# Edits to a minibinder against Geodermatophilus pyridoxamine 5'-phosphate oxidase

The target was pyridoxamine 5'-phosphate oxidase from Geodermatophilus.

Target sequence: MTGVRRGPVGGTAAEPAAEHREDLTGEECRRLLGTASRGHLAFTRDALPAIAPVRYAVDADRLVIPARPDSDHLLPPRGAVVVLGVDEFDGWSGWSVTVTGHARTVTDPAGVATWDALGWPGLPDADDGHCYVVLRAGVVRGWRTPAAPAPRRSA

Starting binder sequence: LNAVLQFHLSIYKLLKKEIKKLKYEIKEKKKKIKKMKEEGDDEEEIEEEEEELKELKEELEEVKEILEIKIEEIKDFLEQMEKKLKKMKNQ

A model of the two together, with the target as the first chain:
């Protein structure tokens, strides 16, 4: 028995309605950040906003982002205020978390060794002098799109 | 305002809003601790609340530091824009 193809729907698909979003608590946001490993970093480069895809790991209140010397998301020596966005969607349900905070580039050998210890599958050879962008979480906000109503408990 | 300035300002506003939220939470925590002491609540419970207050105060100071960095970033951006405008007027 083959599956039934649903007929085409004309026009533009309805926008995901913002009024259907549920705000997440800080605790829920931090939990979700721990379940993922990739996101997008928003920063300023040459006085312009820029976005780069990044890997990250959570370490306490820090988000650790590996970088190469030629990466677009290397920050000024004193660091910068940046935003990391992380989201995950499966069909109609998903979540989105943003982390705003101060980030610094760590290039000294002792600092690099500290973050190497987290373990990074597929990270390029250290011969090219890889480094880390370390973001201290200042403001964490997030939301989710509900997939279905929660089951009602029978009395 | 151009897109870059709006990007900076949105982050600035987010940080200011978080500071306001933390100040309110600190105020409410102080009230709770005062009431617990007046009612003779368990000293261990009061100490737990005082530790939470300390953590909130530390968080407030961290967000204030981030805001100060952001203010300097905005000042630097505006100075660069002013220099470019003066060069255009002199040409």

All structures and binding outcomes described here were predicted by computation, not measured.

## I66V + K70E

Grafting I66V + K70E onto the starting binder, the initial template, left its predicted grip about the same. In binder helix 2, the smaller V66 still lay against target V81 and G101, and position 70 kept its contact with V81 despite the charge reversal. Nearby, binder H8 in helix 1 gained a hydrogen bond to target T44, while binder F7 lost target P49. The pair appeared tolerated but was not adopted.

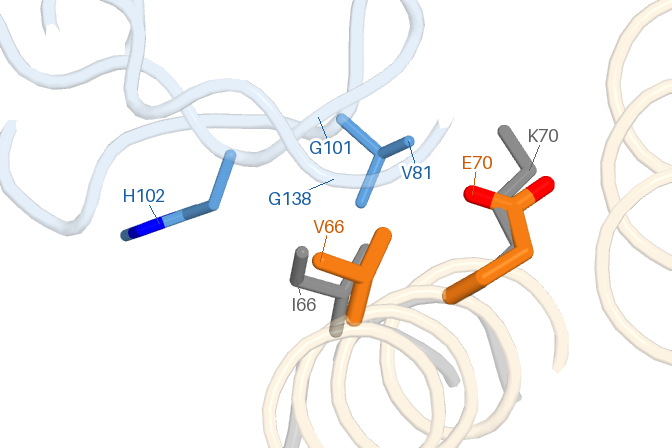
I66V + K70E, with old side chains in gray, new ones in orange and target V81, G101, H102 and G138 in blue. Here and below, any dashes link polar atoms that lie close in one sampled model; the text follows the consensus of the predictions, so the two can differ.

## V4T + F7I

Computed binding for V4T + F7I was essentially unaltered. In helix 1, V4 had rested against target A47, L48 and P49; T4 kept P49 and hydrogen-bonded to the A47 backbone. I7 retained the phenylalanine's contact with target P49 but not A42, and binder I11 lost target V83. The new bond may have offset the reduced packing. The template was unchanged.

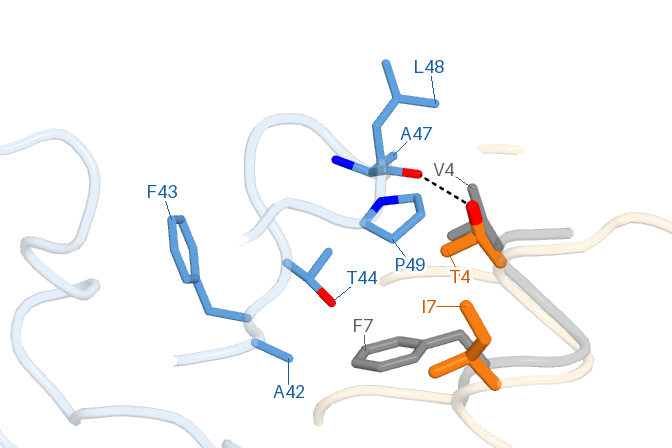
V4T + F7I beside target A42, T44, A47, L48 and P49.

## V4T + E59D

With V4T + E59D, the complex was predicted to be more stable. T4 again touched target P49 and hydrogen-bonded to the backbone of A47, a loop residue. Position 59, in helix 2, had no steady target contact before or after. Threonine adds a hydroxyl to a valine-like shape and plausibly suited the loop, although neither edit was tested alone. This mutant became the template.

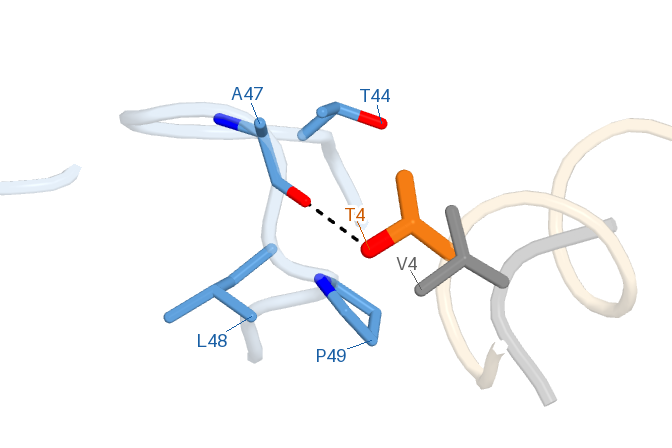
V4T with target T44, A47, L48 and P49.

## L14F + E62L

The L14F + E62L change hurt predicted binding. In helix 1, F14 kept the leucine's contact with target V139 and added T100. In helix 2, L62 replaced a salt bridge to target R136 with packing against R136 and G138. Binder I11 lost target V83, suggesting that the new side chains disturbed neighboring packing. Neither edit was kept.

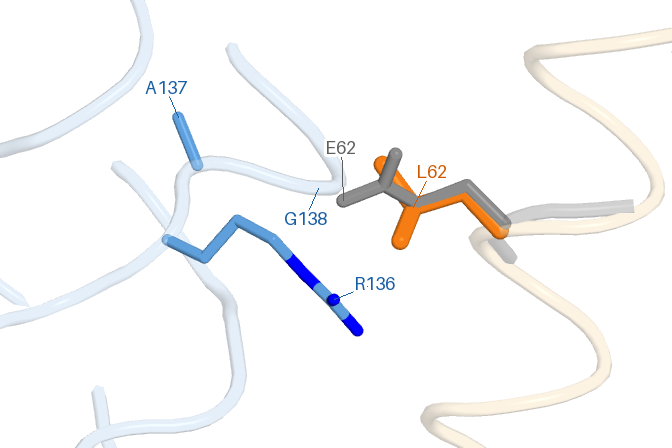
E62L next to target R136, A137 and G138.

## E18N + E73Y

The modelled consequence of E18N + E73Y for complex formation was a large loss, and the mutant could not be placed reliably. In the template, E18 of helix 1 had touched target V139 and paired with R141, while E73 of helix 2 had lain against target V81 and hydrogen-bonded to its backbone. Removing either carboxylate, or introducing the bulky ring, could have been responsible. The template was retained.

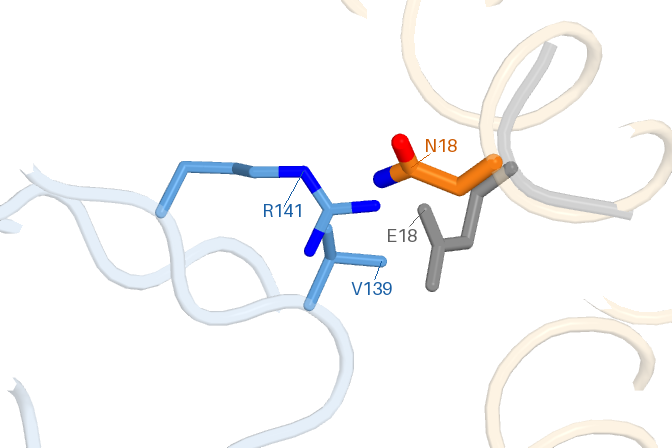
E18N overlaid on the template's pose, with target V139 and R141.

## I66M + D76K

Introducing I66M + D76K greatly loosened the predicted grip, leaving the binding arrangement uncertain. Binder I66 had contacted target V81, and D76, farther along helix 2, had formed a salt bridge with target loop residue R78. Lysine may have repelled that arginine, and flexible methionine may have fitted less well than a branched side chain. Both edits were dropped.

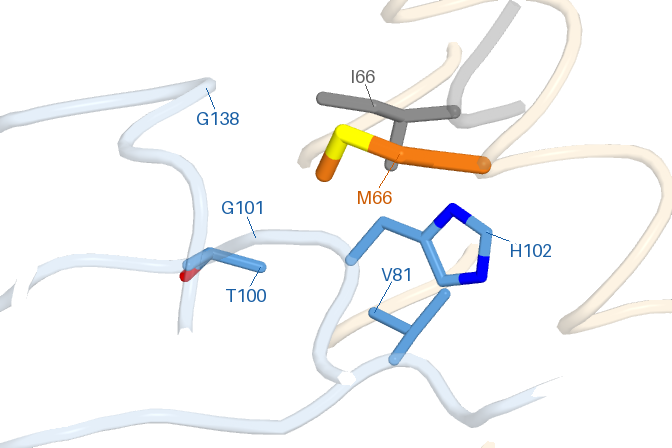
I66M among target V81, T100, G101, H102 and G138.

## E18G + K21E

Weaker binding was computed for E18G + K21E. G18 only grazed target V139 and R141, giving up the glutamate's packing and salt bridge. In the same helix, E21 turned a like-charge approach to target R141 into a salt bridge, and binder L15 and V63 gained target T100 and G138, respectively. Position 21 may have been a poorer place from which to engage the arginine. The template stood.

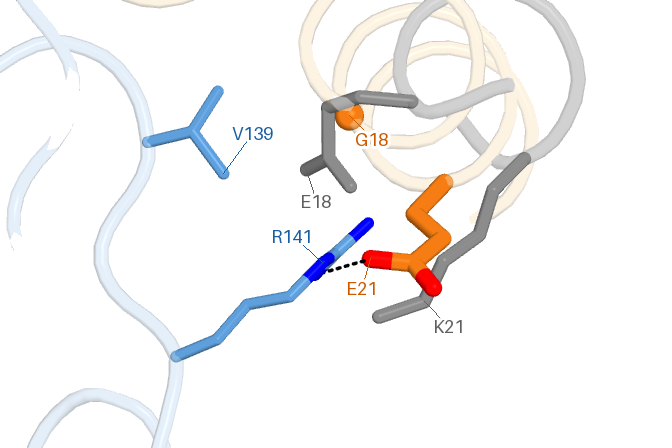
E18G + K21E facing target V139 and R141.

## E65L + E73K

Once the binder acquired E65L + E73K, the modelled complex was far less stable and had no dependable geometry. These helix 2 edits removed the glutamates that had formed a salt bridge to target R136 and a hydrogen bond to the target V81 backbone, respectively. Leucine cannot pair with a charge, and charged lysine cannot accept a hydrogen bond, so either loss may have mattered. Neither edit was carried forward.

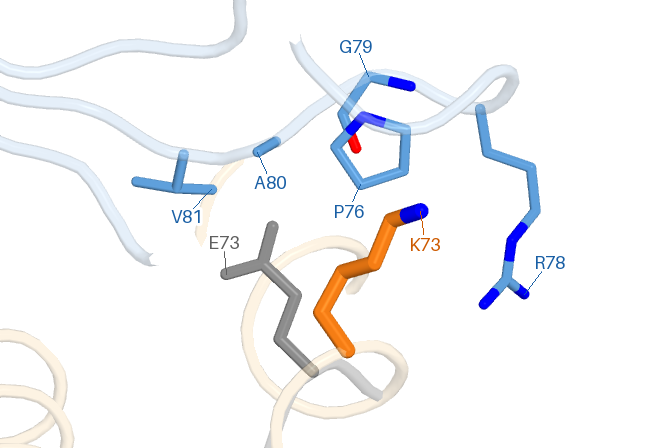
E73K overlaid on the template's pose, with target R78, G79, A80 and V81.

## A3I + I69L

A3I + I69L was predicted to impair binding. Near the start of helix 1, I3 settled against target P49, which alanine had scarcely reached. In helix 2, I69 had spanned target V81 and H102, whereas L69 met only H102. Leucine's different branching may have cost more at V81 than was gained at P49. The template stayed as it was.

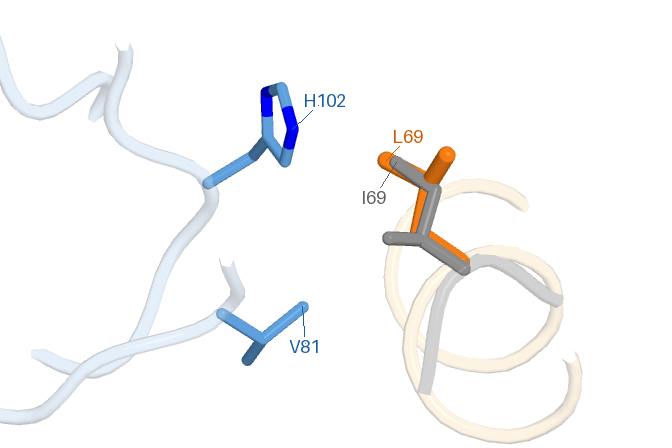
I69L beside target V81 and H102.

## I11T + V63T

For I11T + V63T, the computed effect on complex formation was a large loss, and no trustworthy placement emerged. I11 in helix 1 had rested on target V83, and V63 in helix 2 on target V139. Hydroxyl groups probably suited these nonpolar strand residues poorly, though the two effects were not separated. The mutant was set aside.

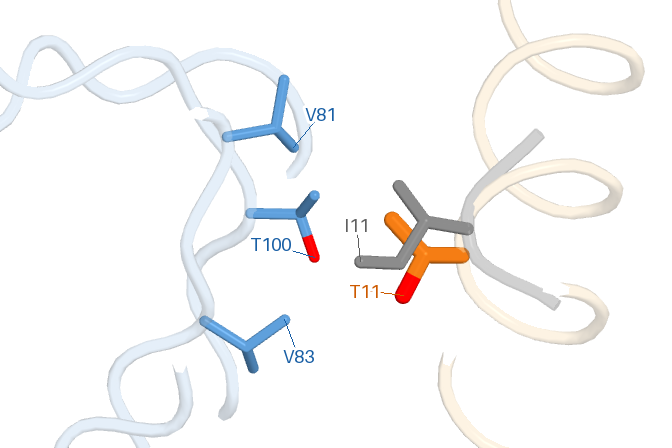
I11T with target V81, V83 and T100.

## E55K + E62T

Adding E55K + E62T to the template improved its predicted grip. Position 55, in helix 2, made no steady target contact in either form. T62 lay against target R136 in place of the salt bridge made by E62, and binder V63 shifted from target V139 to G138. A charge at position 62 thus seemed dispensable, perhaps because binder E65 could also pair with that arginine. Both edits entered the template.

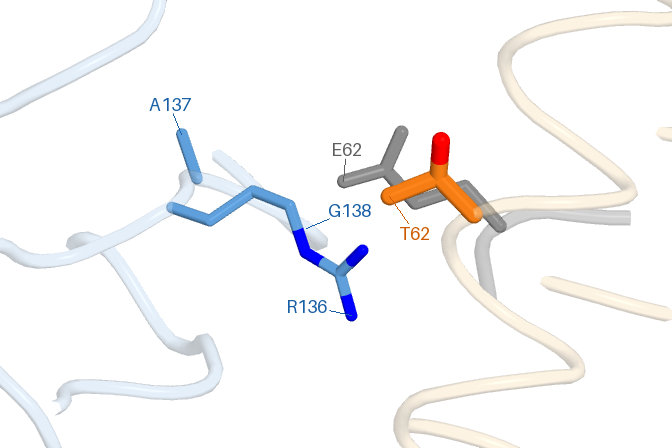
E62T near target R136, A137 and G138.

## K17Q + E52Q

Tighter binding was computed for K17Q + E52Q. Neither position 17 in helix 1 nor position 52 in helix 2 touched the target steadily, before or after, and binder E73 lost a contact with target A80. The contacts did not explain the gain. This mutant became the template.

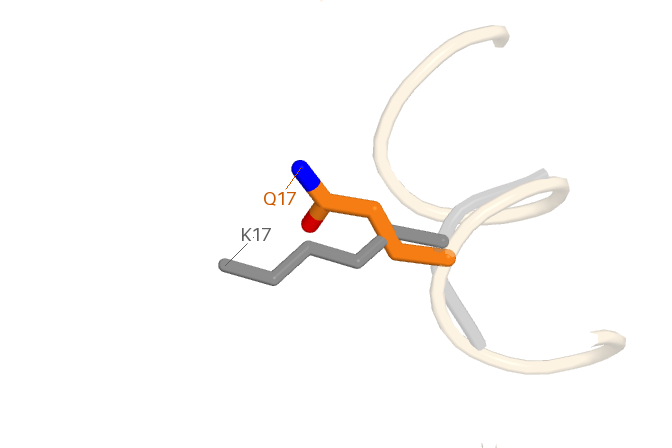
K17Q, with no target residue close enough to be drawn.

## L14E + E18G

With L14E + E18G in the binder, the complex was predicted to be more stable. L14 had touched target T100, V139 and R141; E14 kept the latter two and formed a salt bridge with R141. G18 gave up its own bridge and only brushed target V139, while binder L15 and V63 gained target T100 and V139, respectively. Because E18G had fared worse alongside K21E, position 14 appeared the better site for the acid, although the templates differed. Both edits were carried forward.

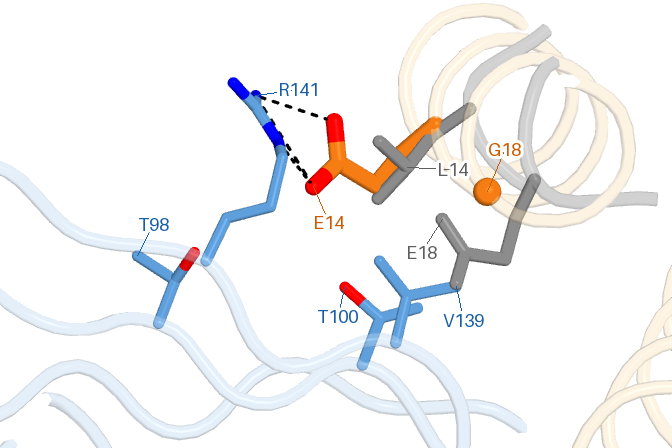
L14E + E18G with target T98, T100, V139 and R141.

## E14Q + L15W

The E14Q + L15W change severely hurt predicted binding, and the mutant's position on the target was unresolved. Glutamine removed the charge that had paired with target R141, and tryptophan added bulk where binder L15 had met target T100. Lost charge pairing, crowding or both were plausible causes. The template was kept.

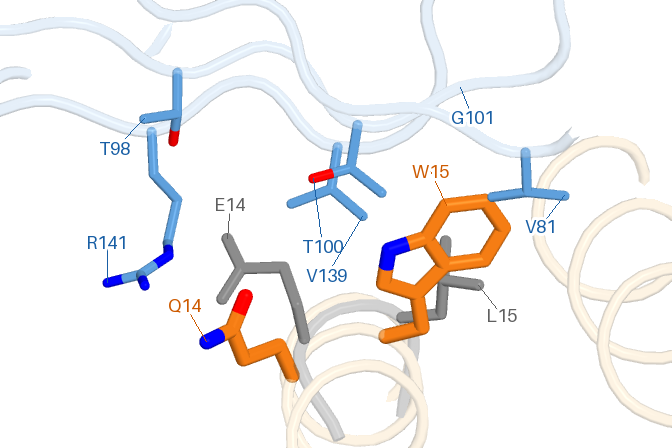
E14Q + L15W overlaid on the template's pose, with target V81, T100, V139 and R141.

## E14P + F77L

The predicted result of E14P + F77L was a large loss in complex formation. P14 still touched target R141 but lost the salt bridge and the V139 contact, while binder Q17 gained a hydrogen bond to the arginine. In helix 2, L77 lacked even the faint contact that F77 had made with target A47. Besides removing the charge, proline may have distorted helix 1. Neither edit was adopted.

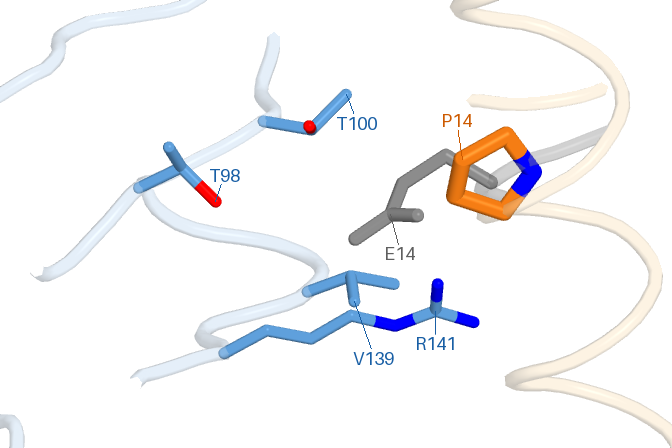
E14P beside target T98, T100, V139 and R141.

## V4T + L14E + K17Q + E18G + E52Q + E55K + E59D + E62T

The best design overall was the L14E + E18G mutant, which carried all the retained edits. It was predicted to bind far better than the starting binder, and its interface was modelled with confidence.

Final binder sequence: LNATLQFHLSIYKELKQGIKKLKYEIKEKKKKIKKMKEEGDDEEEIEEEEEQLKKLKEDLETVKEILEIKIEEIKDFLEQMEKKLKKMKNQ

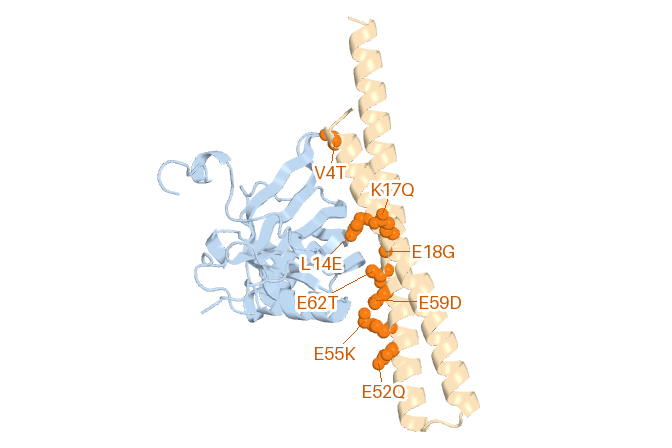
The final complex, with the target in pale blue, the binder in pale orange and side chains that differ from the start as orange spheres.

The predictions favored two helices laying nonpolar side chains across the target's strands. Helix 1 placed F7 on target A42, F43 and P49, I11 on target V83, and L15 on target T100. Helix 2 placed V63 on target G138 and V139, and I66 and I69 around target V81.

Around this core, they favored hydrogen bonds from binder T4 and E73 to the target backbone at A47 and V81. They also favored acids at binder positions 14, 65 and 76, paired with target R141, R136 and R78, respectively. In that setting, threonine sufficed at binder position 62 and glycine at 18.

Because edits came in pairs, the changes to avoid were inferred. The predictions disfavored mutants that removed the acids at binder positions 14, 65, 73 or 76, made positions 11 and 63 polar, or included W15, M66 or L69. Added nonpolar contact did not by itself ensure better predicted binding; the favored binder combined a closely fitting core with a well-placed acid for each of these target arginines.